# Nanobody variants against a YlbF family regulator

The surface covered by this nanobody lies on the helices of a YlbF family regulator, where charged and nonpolar side chains sit side by side. All structures and binding outcomes described here were computed, and none was measured.

Target sequence: MLGTGGVKVSLEKIYDMAVELGKAIAETEEFKDMKQSELAIMRNEDAAGLVEKLNNAKRGVERKKMLGELTEADAIEMGEIEKEVLSNQVVKQSFEANAMFNNFMQKISVKIRDGIREKSDHLV

Starting nanobody: QVQLVESGGGLVQAGGSLRLSCAASGSLSSFSAVGWYRQAPGKQRELVAVIDSDGTLDYADSVEGRSTISSDNAKNTVYLQLSSLKPEDTAVYYCNAAKFFFPFDIPLERYWGQGTQVTVSS

Residues are numbered sequentially along each chain, without an antibody numbering scheme. Each variant was made from the best design so far.

## 1. A33Y

Binder Ala33, in CDR1, was replaced with tyrosine. It had no assignable contacts, since the starting design could not be placed reliably on the target.

Predicted affinity rose sharply, and the replacement was kept. Tyr33 hydrogen-bonded to target Glu38 and rested against Glu38, Leu39 and Met42. A ring tipped with a hydroxyl probably suited this partly nonpolar, partly acidic patch far better than a methyl group.

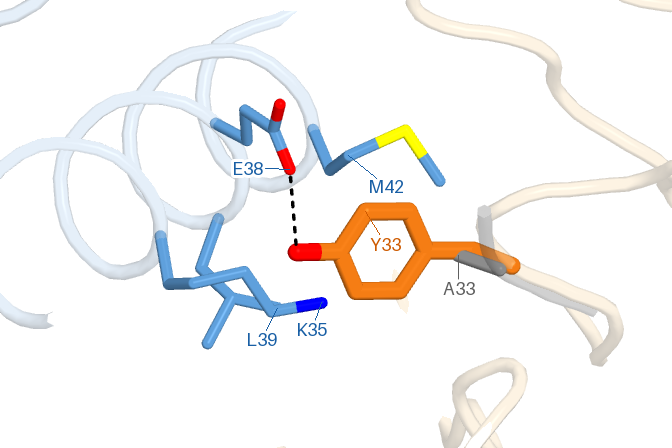
A33Y with target Lys35, Glu38, Leu39 and Met42, showing the old side chain in gray, the new one in orange and target residues in blue. In every panel, a dashed line is a polar contact in that particular model; the discussion ignores those that don't recur across predictions.

## 2. R110K

In CDR3, binder Arg110 formed salt bridges with target Glu45 and Glu52. With lysine in its place, the nanobody was predicted to bind worse, so arginine stayed.

Lys110 paired only with Glu45, and binder Gln44, Phe102 and Pro103 also lost contacts. The charge was conserved, but a single amino group seemed less able than arginine's broad guanidinium to span both glutamates.

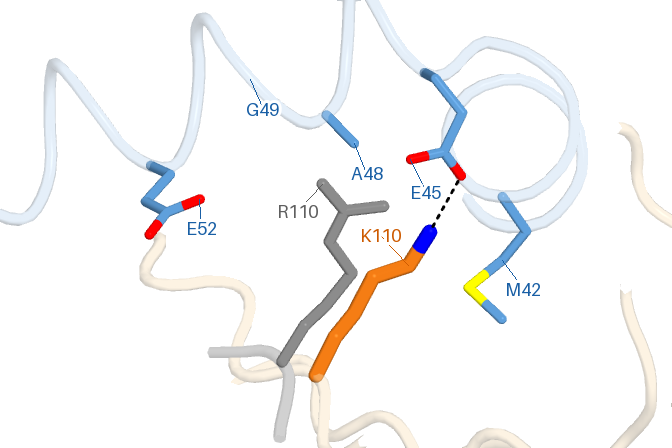
R110K near target Glu45, Ala48 and Glu52.

## 3. N96W

Tryptophan replaced binder Asn96, a CDR3 residue that only grazed target Met42. Computed binding went down, and the variant was dropped.

Trp96 did lie against Met42, but binder Tyr37 and Ala98 no longer did, and binder Pro103 lost its backbone hydrogen bond to target Asn102. The bulky ring may have gained its contact by displacing its neighbors.

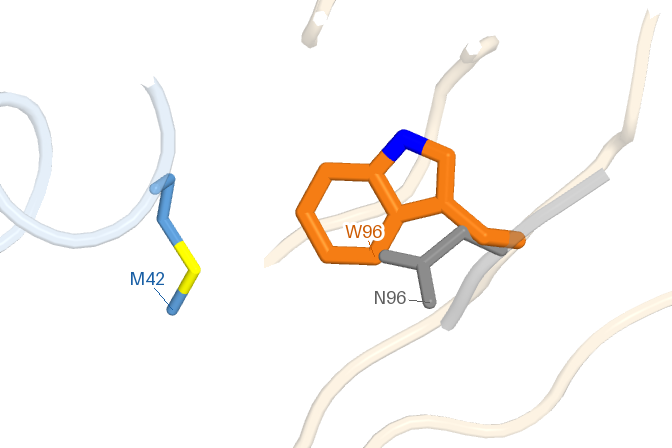
N96W beside target Met42.

## 4. D58A + L108T

Binder Asp58 in CDR2, which touched target Leu39 and formed a salt bridge with Arg43, became alanine. Binder Leu108 in CDR3, which sat against target Ala48 and Val51, became threonine.

Predicted affinity fell steeply, and neither replacement was kept. No reliable binding arrangement emerged. Removing a charge pair and shrinking a hydrophobic contact could each have hurt, but their effects were not separated.

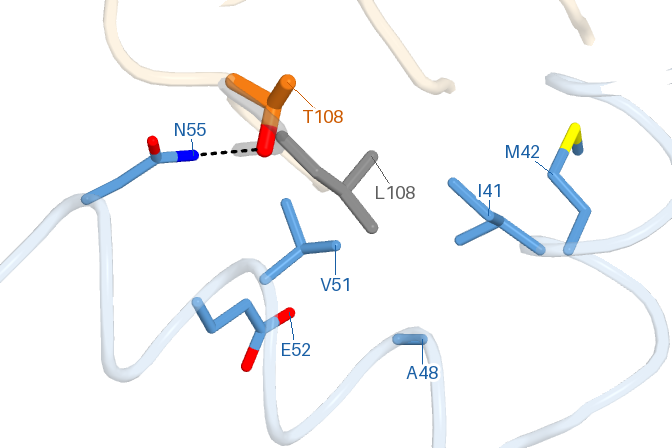
L108T with target Ile41, Ala48, Val51 and Glu52.

## 5. F101W + L108F

Two CDR3 residues were enlarged together. Binder Phe101, with no consistent target contact, became tryptophan, and Leu108, against target Ala48 and Val51, became phenylalanine. This variant was predicted to bind better and became the best design so far.

Trp101 touched and hydrogen-bonded to target Asn102, which lost its bond to the backbone of binder Pro103. Phe108 retained leucine's contacts, reached target Ile41 and Glu52, and made a backbone hydrogen bond to Asn55. The larger side chains plausibly covered more surface, although neither could be credited alone.

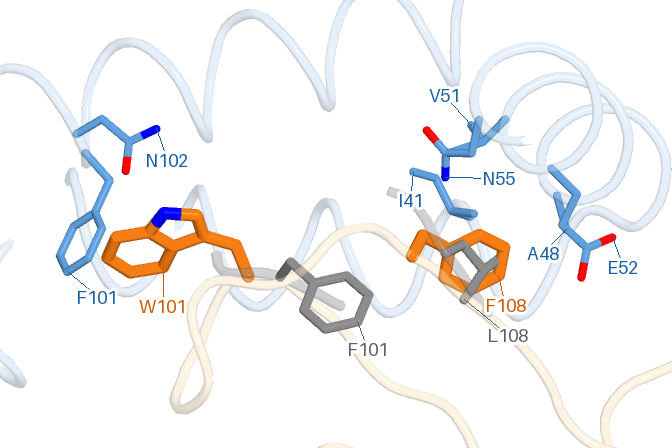
F101W + L108F with target Ile41, Ala48, Val51, Glu52, Asn55 and Asn102.

## 6. F108K

Lysine took the place of binder Phe108, which covered target Ile41, Ala48, Val51 and Glu52. Computed binding dropped a long way, and phenylalanine was retained.

The nanobody could no longer be positioned with confidence. Although Glu52 offered a possible charge partner, the rest of this patch is nonpolar, and burying a charge there was probably costly.

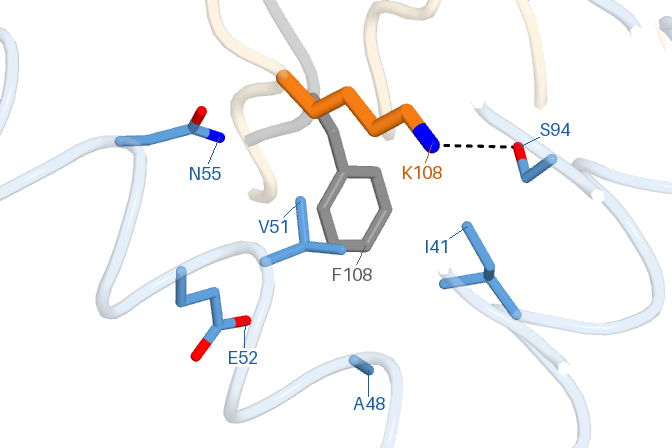
F108K among target Ile41, Ala48, Val51 and Glu52.

## 7. F100W

Binder Phe100, in CDR3, nestled against target Glu38, Ile41 and Met42. When it became tryptophan, predicted affinity fell, and the replacement was discarded.

Trp100 kept Glu38 and Ile41 but lost Met42, while binder Phe108 came away from target Ile41. The indole may have been too large for a site where two binder rings shared the same isoleucine.

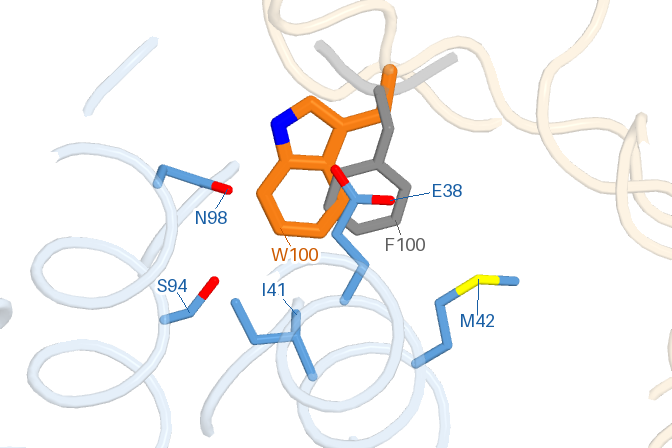
F100W with target Glu38, Ile41 and Met42.

## 8. R110L

Binder Arg110, the partner of target Glu45 and Glu52, was changed to leucine. The variant was predicted to bind far worse and was set aside.

Leu110 touched target Ala48, Val51 and Glu52, but both salt bridges were gone. On the binder, Gln44 lost its contacts, while Tyr33 and Arg45 made new hydrogen bonds involving backbone atoms. Nonpolar contact apparently could not replace charge pairing.

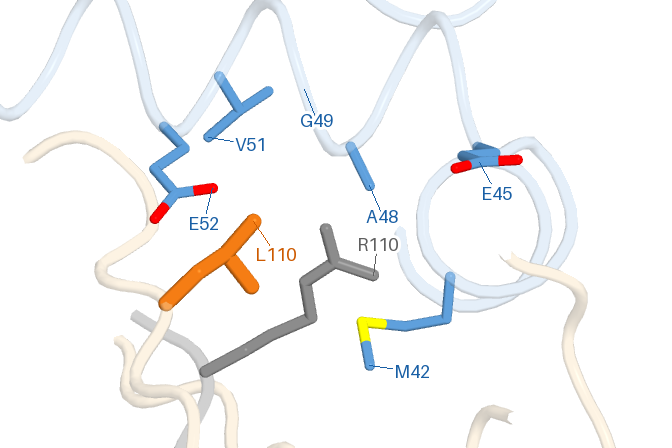
R110L near target Glu45, Ala48, Val51 and Glu52.

## 9. R110S

Serine, small and polar, was tried in place of binder Arg110 and its salt bridges to target Glu45 and Glu52. Computed binding went down sharply, so arginine remained.

Ser110 made only a hydrogen bond to Glu52. This suggested that polarity without positive charge or reach was insufficient.

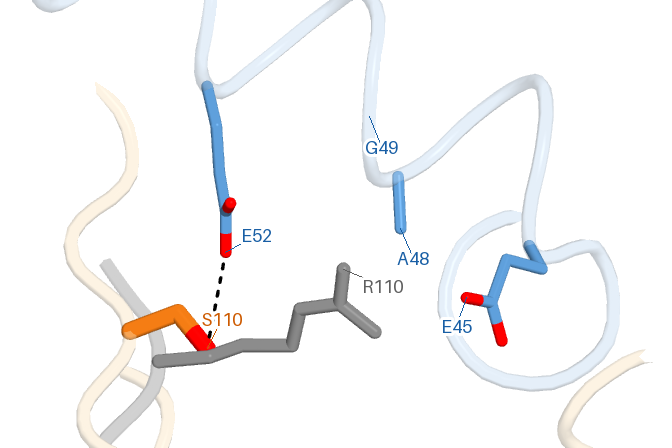
R110S with target Glu45, Ala48, Gly49 and Glu52.

## 10. W101Q + F108H

Glutamine replaced binder Trp101, which contacted target Asn102, and histidine replaced binder Phe108, which lay over target Ile41, Ala48, Val51 and Glu52. A large fall in predicted affinity followed, and the pair was rejected.

The modelled complex was too uncertain to assign contacts. Both new side chains were smaller and more polar, so lost hydrophobic burial was a likely cause, at either position or both.

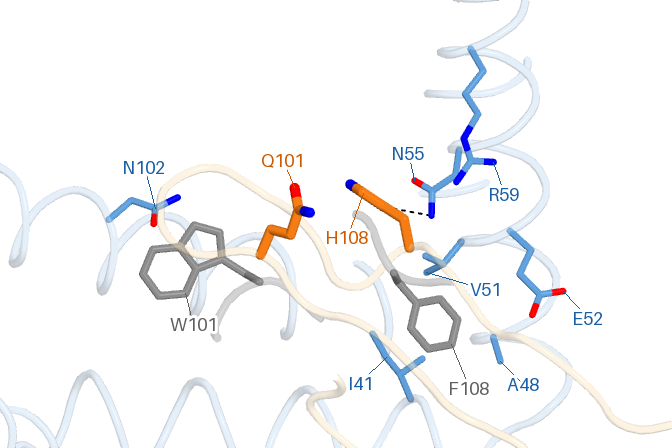
W101Q + F108H with target Ile41, Ala48, Val51, Glu52 and Asn102.

## 11. F100Y

Tyrosine added a hydroxyl to the ring of binder Phe100, which touched target Glu38, Ile41 and Met42. The nanobody was predicted to bind much worse, and Phe100 stayed.

Tyr100 contacted only Glu38, and binder Phe108 again lost target Ile41. The hydroxyl may have been hard to accommodate beside the nonpolar Ile41 and Met42.

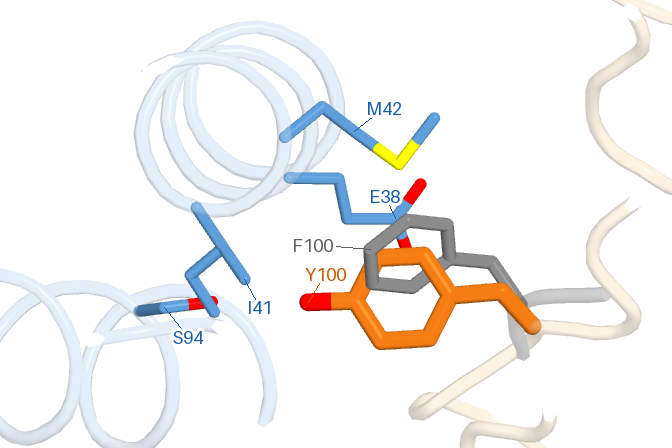
F100Y beside target Glu38, Ile41 and Met42.

## 12. R110F

Binder Arg110, spanning target Glu45 and Glu52, was exchanged for phenylalanine. Predicted affinity fell heavily, leaving the best design so far unchanged.

Phe110 touched only target Val51. Binder Arg45 and Trp112 picked up target Glu52, but binder Arg45, Asp58 and Phe108 each lost packing elsewhere. As with leucine and serine, the missing charge at position 110 was the likely cause.

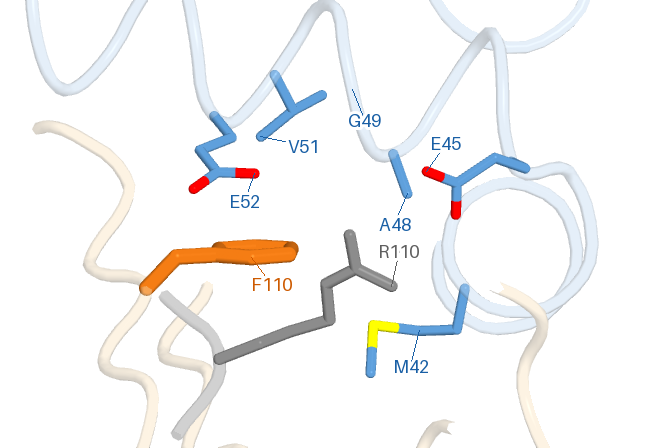
R110F near target Glu45, Val51 and Glu52.

## 13. F100M

Methionine replaced binder Phe100 at its contact with target Glu38, Ile41 and Met42. Computed binding stayed about level, and the replacement was not carried forward.

Met100 touched only Glu38, just as tyrosine had, so these contacts did not explain their different outcomes. A flexible, nonpolar chain perhaps avoided both tryptophan's bulk and tyrosine's hydroxyl.

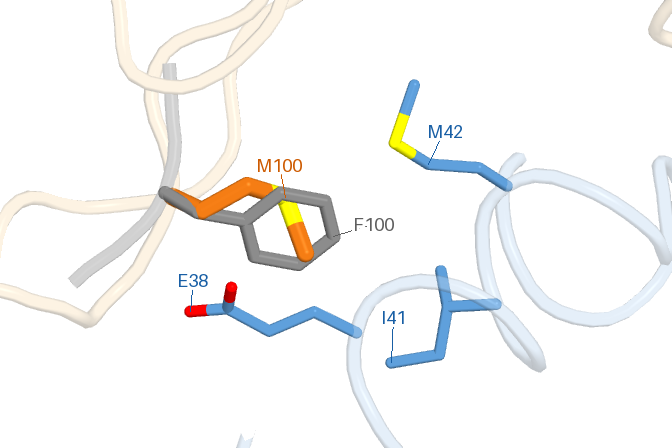
F100M with target Glu38, Ile41 and Met42.

## 14. L28I

Binder Leu28, a CDR1 residue without lasting target contact, became isoleucine. Predicted affinity was essentially unchanged, and leucine was kept.

Ile28 also stayed clear of the target, which fitted a neutral result. Binder Trp101 gained contacts with target Phe95 and Asn98, with no evident benefit.

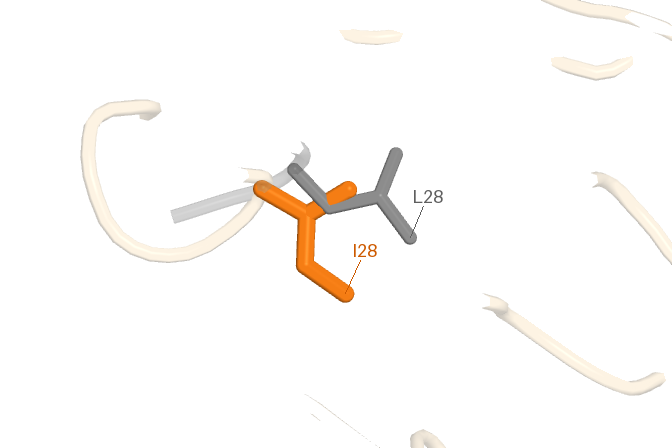
L28I, with no target residue near enough to draw.

## 15. Y33P

Proline replaced binder Tyr33, which by then hydrogen-bonded to target Lys35 and Glu38 and lay against Glu38, Leu39 and Met42. Computed binding went down steeply, and tyrosine was retained.

Pro33 reached only Met42. Binder Phe108 gained contact with that methionine, while binder Arg45 lost its packing against target Glu45. Losing the ring and hydroxyl probably explained much of the drop, and proline may also have strained the backbone.

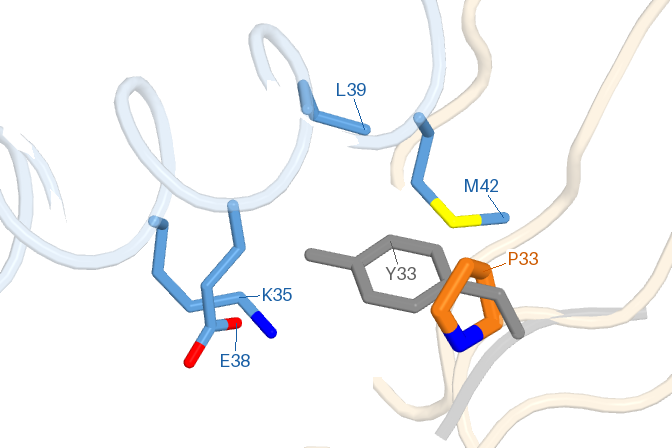
Y33P with target Lys35, Glu38, Leu39 and Met42.

## 16. F108W

Binder Phe108 covered target Ile41, Ala48, Val51 and Glu52 and made a backbone hydrogen bond to Asn55. With tryptophan there, the design was predicted to bind worse and was not adopted.

Trp108 kept the nonpolar partners but lost Glu52 and Asn55. Binder Val50 gained target Met42, and binder Arg45 lost packing against target Glu45. The wider ring seemed to suit the chemistry while shifting the fit.

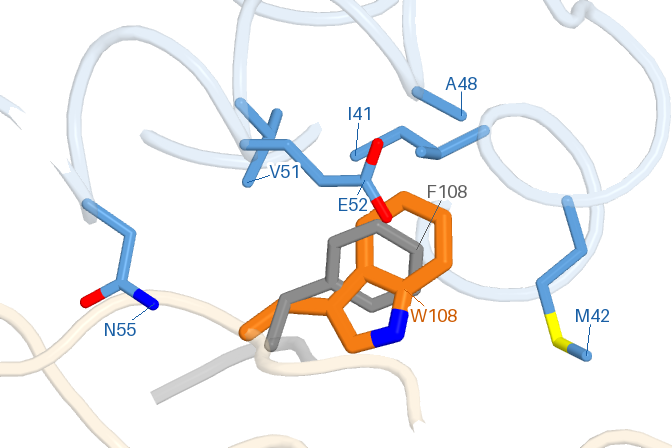
F108W among target Ile41, Ala48, Val51, Glu52 and Asn55.

## 17. I106L

Binder Ile106, a CDR3 residue without lasting target contact, became leucine. Predicted affinity rose, and the replacement was kept.

Leu106 made no consistent contact either, but binder Trp101 now lay against target Met34 and Glu38 and formed a backbone hydrogen bond to Glu38. The effect was probably indirect: moving the side-chain branch away from the backbone may have let the loop settle differently.

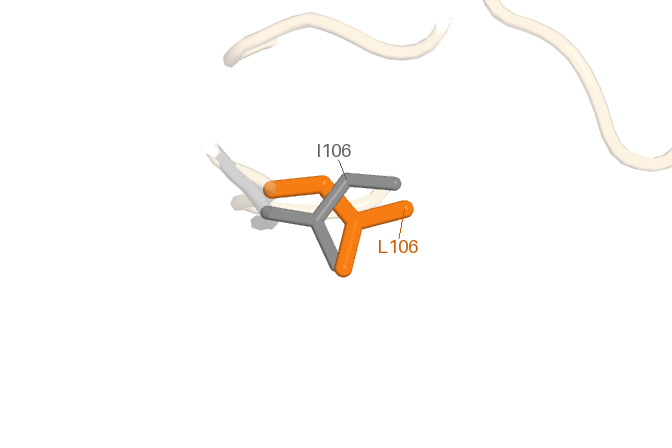
I106L, with no target residue close enough to show.

## The best design overall

The best design carried A33Y + F101W + I106L + L108F. It had a confidently modelled interface and was predicted to bind far better than the starting nanobody.

Final sequence: QVQLVESGGGLVQAGGSLRLSCAASGSLSSFSYVGWYRQAPGKQRELVAVIDSDGTLDYADSVEGRSTISSDNAKNTVYLQLSSLKPEDTAVYYCNAAKFWFPFDLPFERYWGQGTQVTVSS

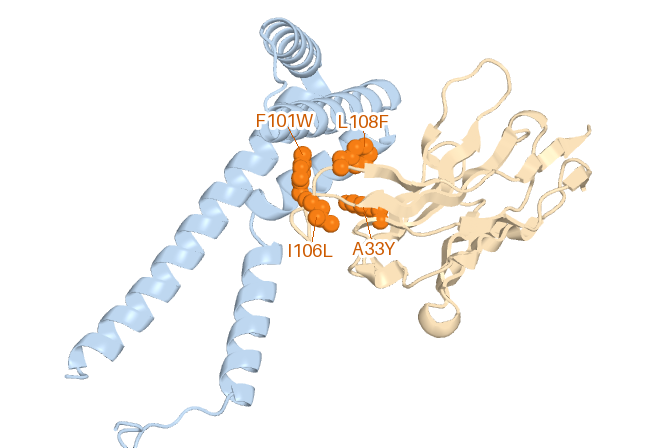
The final complex, with the target in pale blue, the binder in pale orange and side chains that differ from the start as orange spheres.

## What this target wants from a binder

The predictions favored nonpolar cover over target Met34, Ile41, Met42, Ala48 and Val51, bordered by matched charges. On the binder, they favored tyrosine at 33 for both packing and hydrogen bonds, phenylalanine or methionine at 100, phenylalanine at 108, and arginine at 110 to bridge target Glu45 and Glu52.

Binder Trp101 ended up with broad contacts, including target Met34, Ile41 and Phe95, apparently helped by leucine at binder position 106, although its own contribution was never isolated. Binder Asp52 and Asp58 paired with target Lys35 and Arg43, and binder Phe102 covered target Phe31 and Met34, but none was tested alone.

The predictions argued against uncharged residues or even lysine at binder position 110, lysine and possibly other polar residues at 108, tyrosine at 100, proline at 33, and the extra bulk of tryptophan at 96, 100 or 108.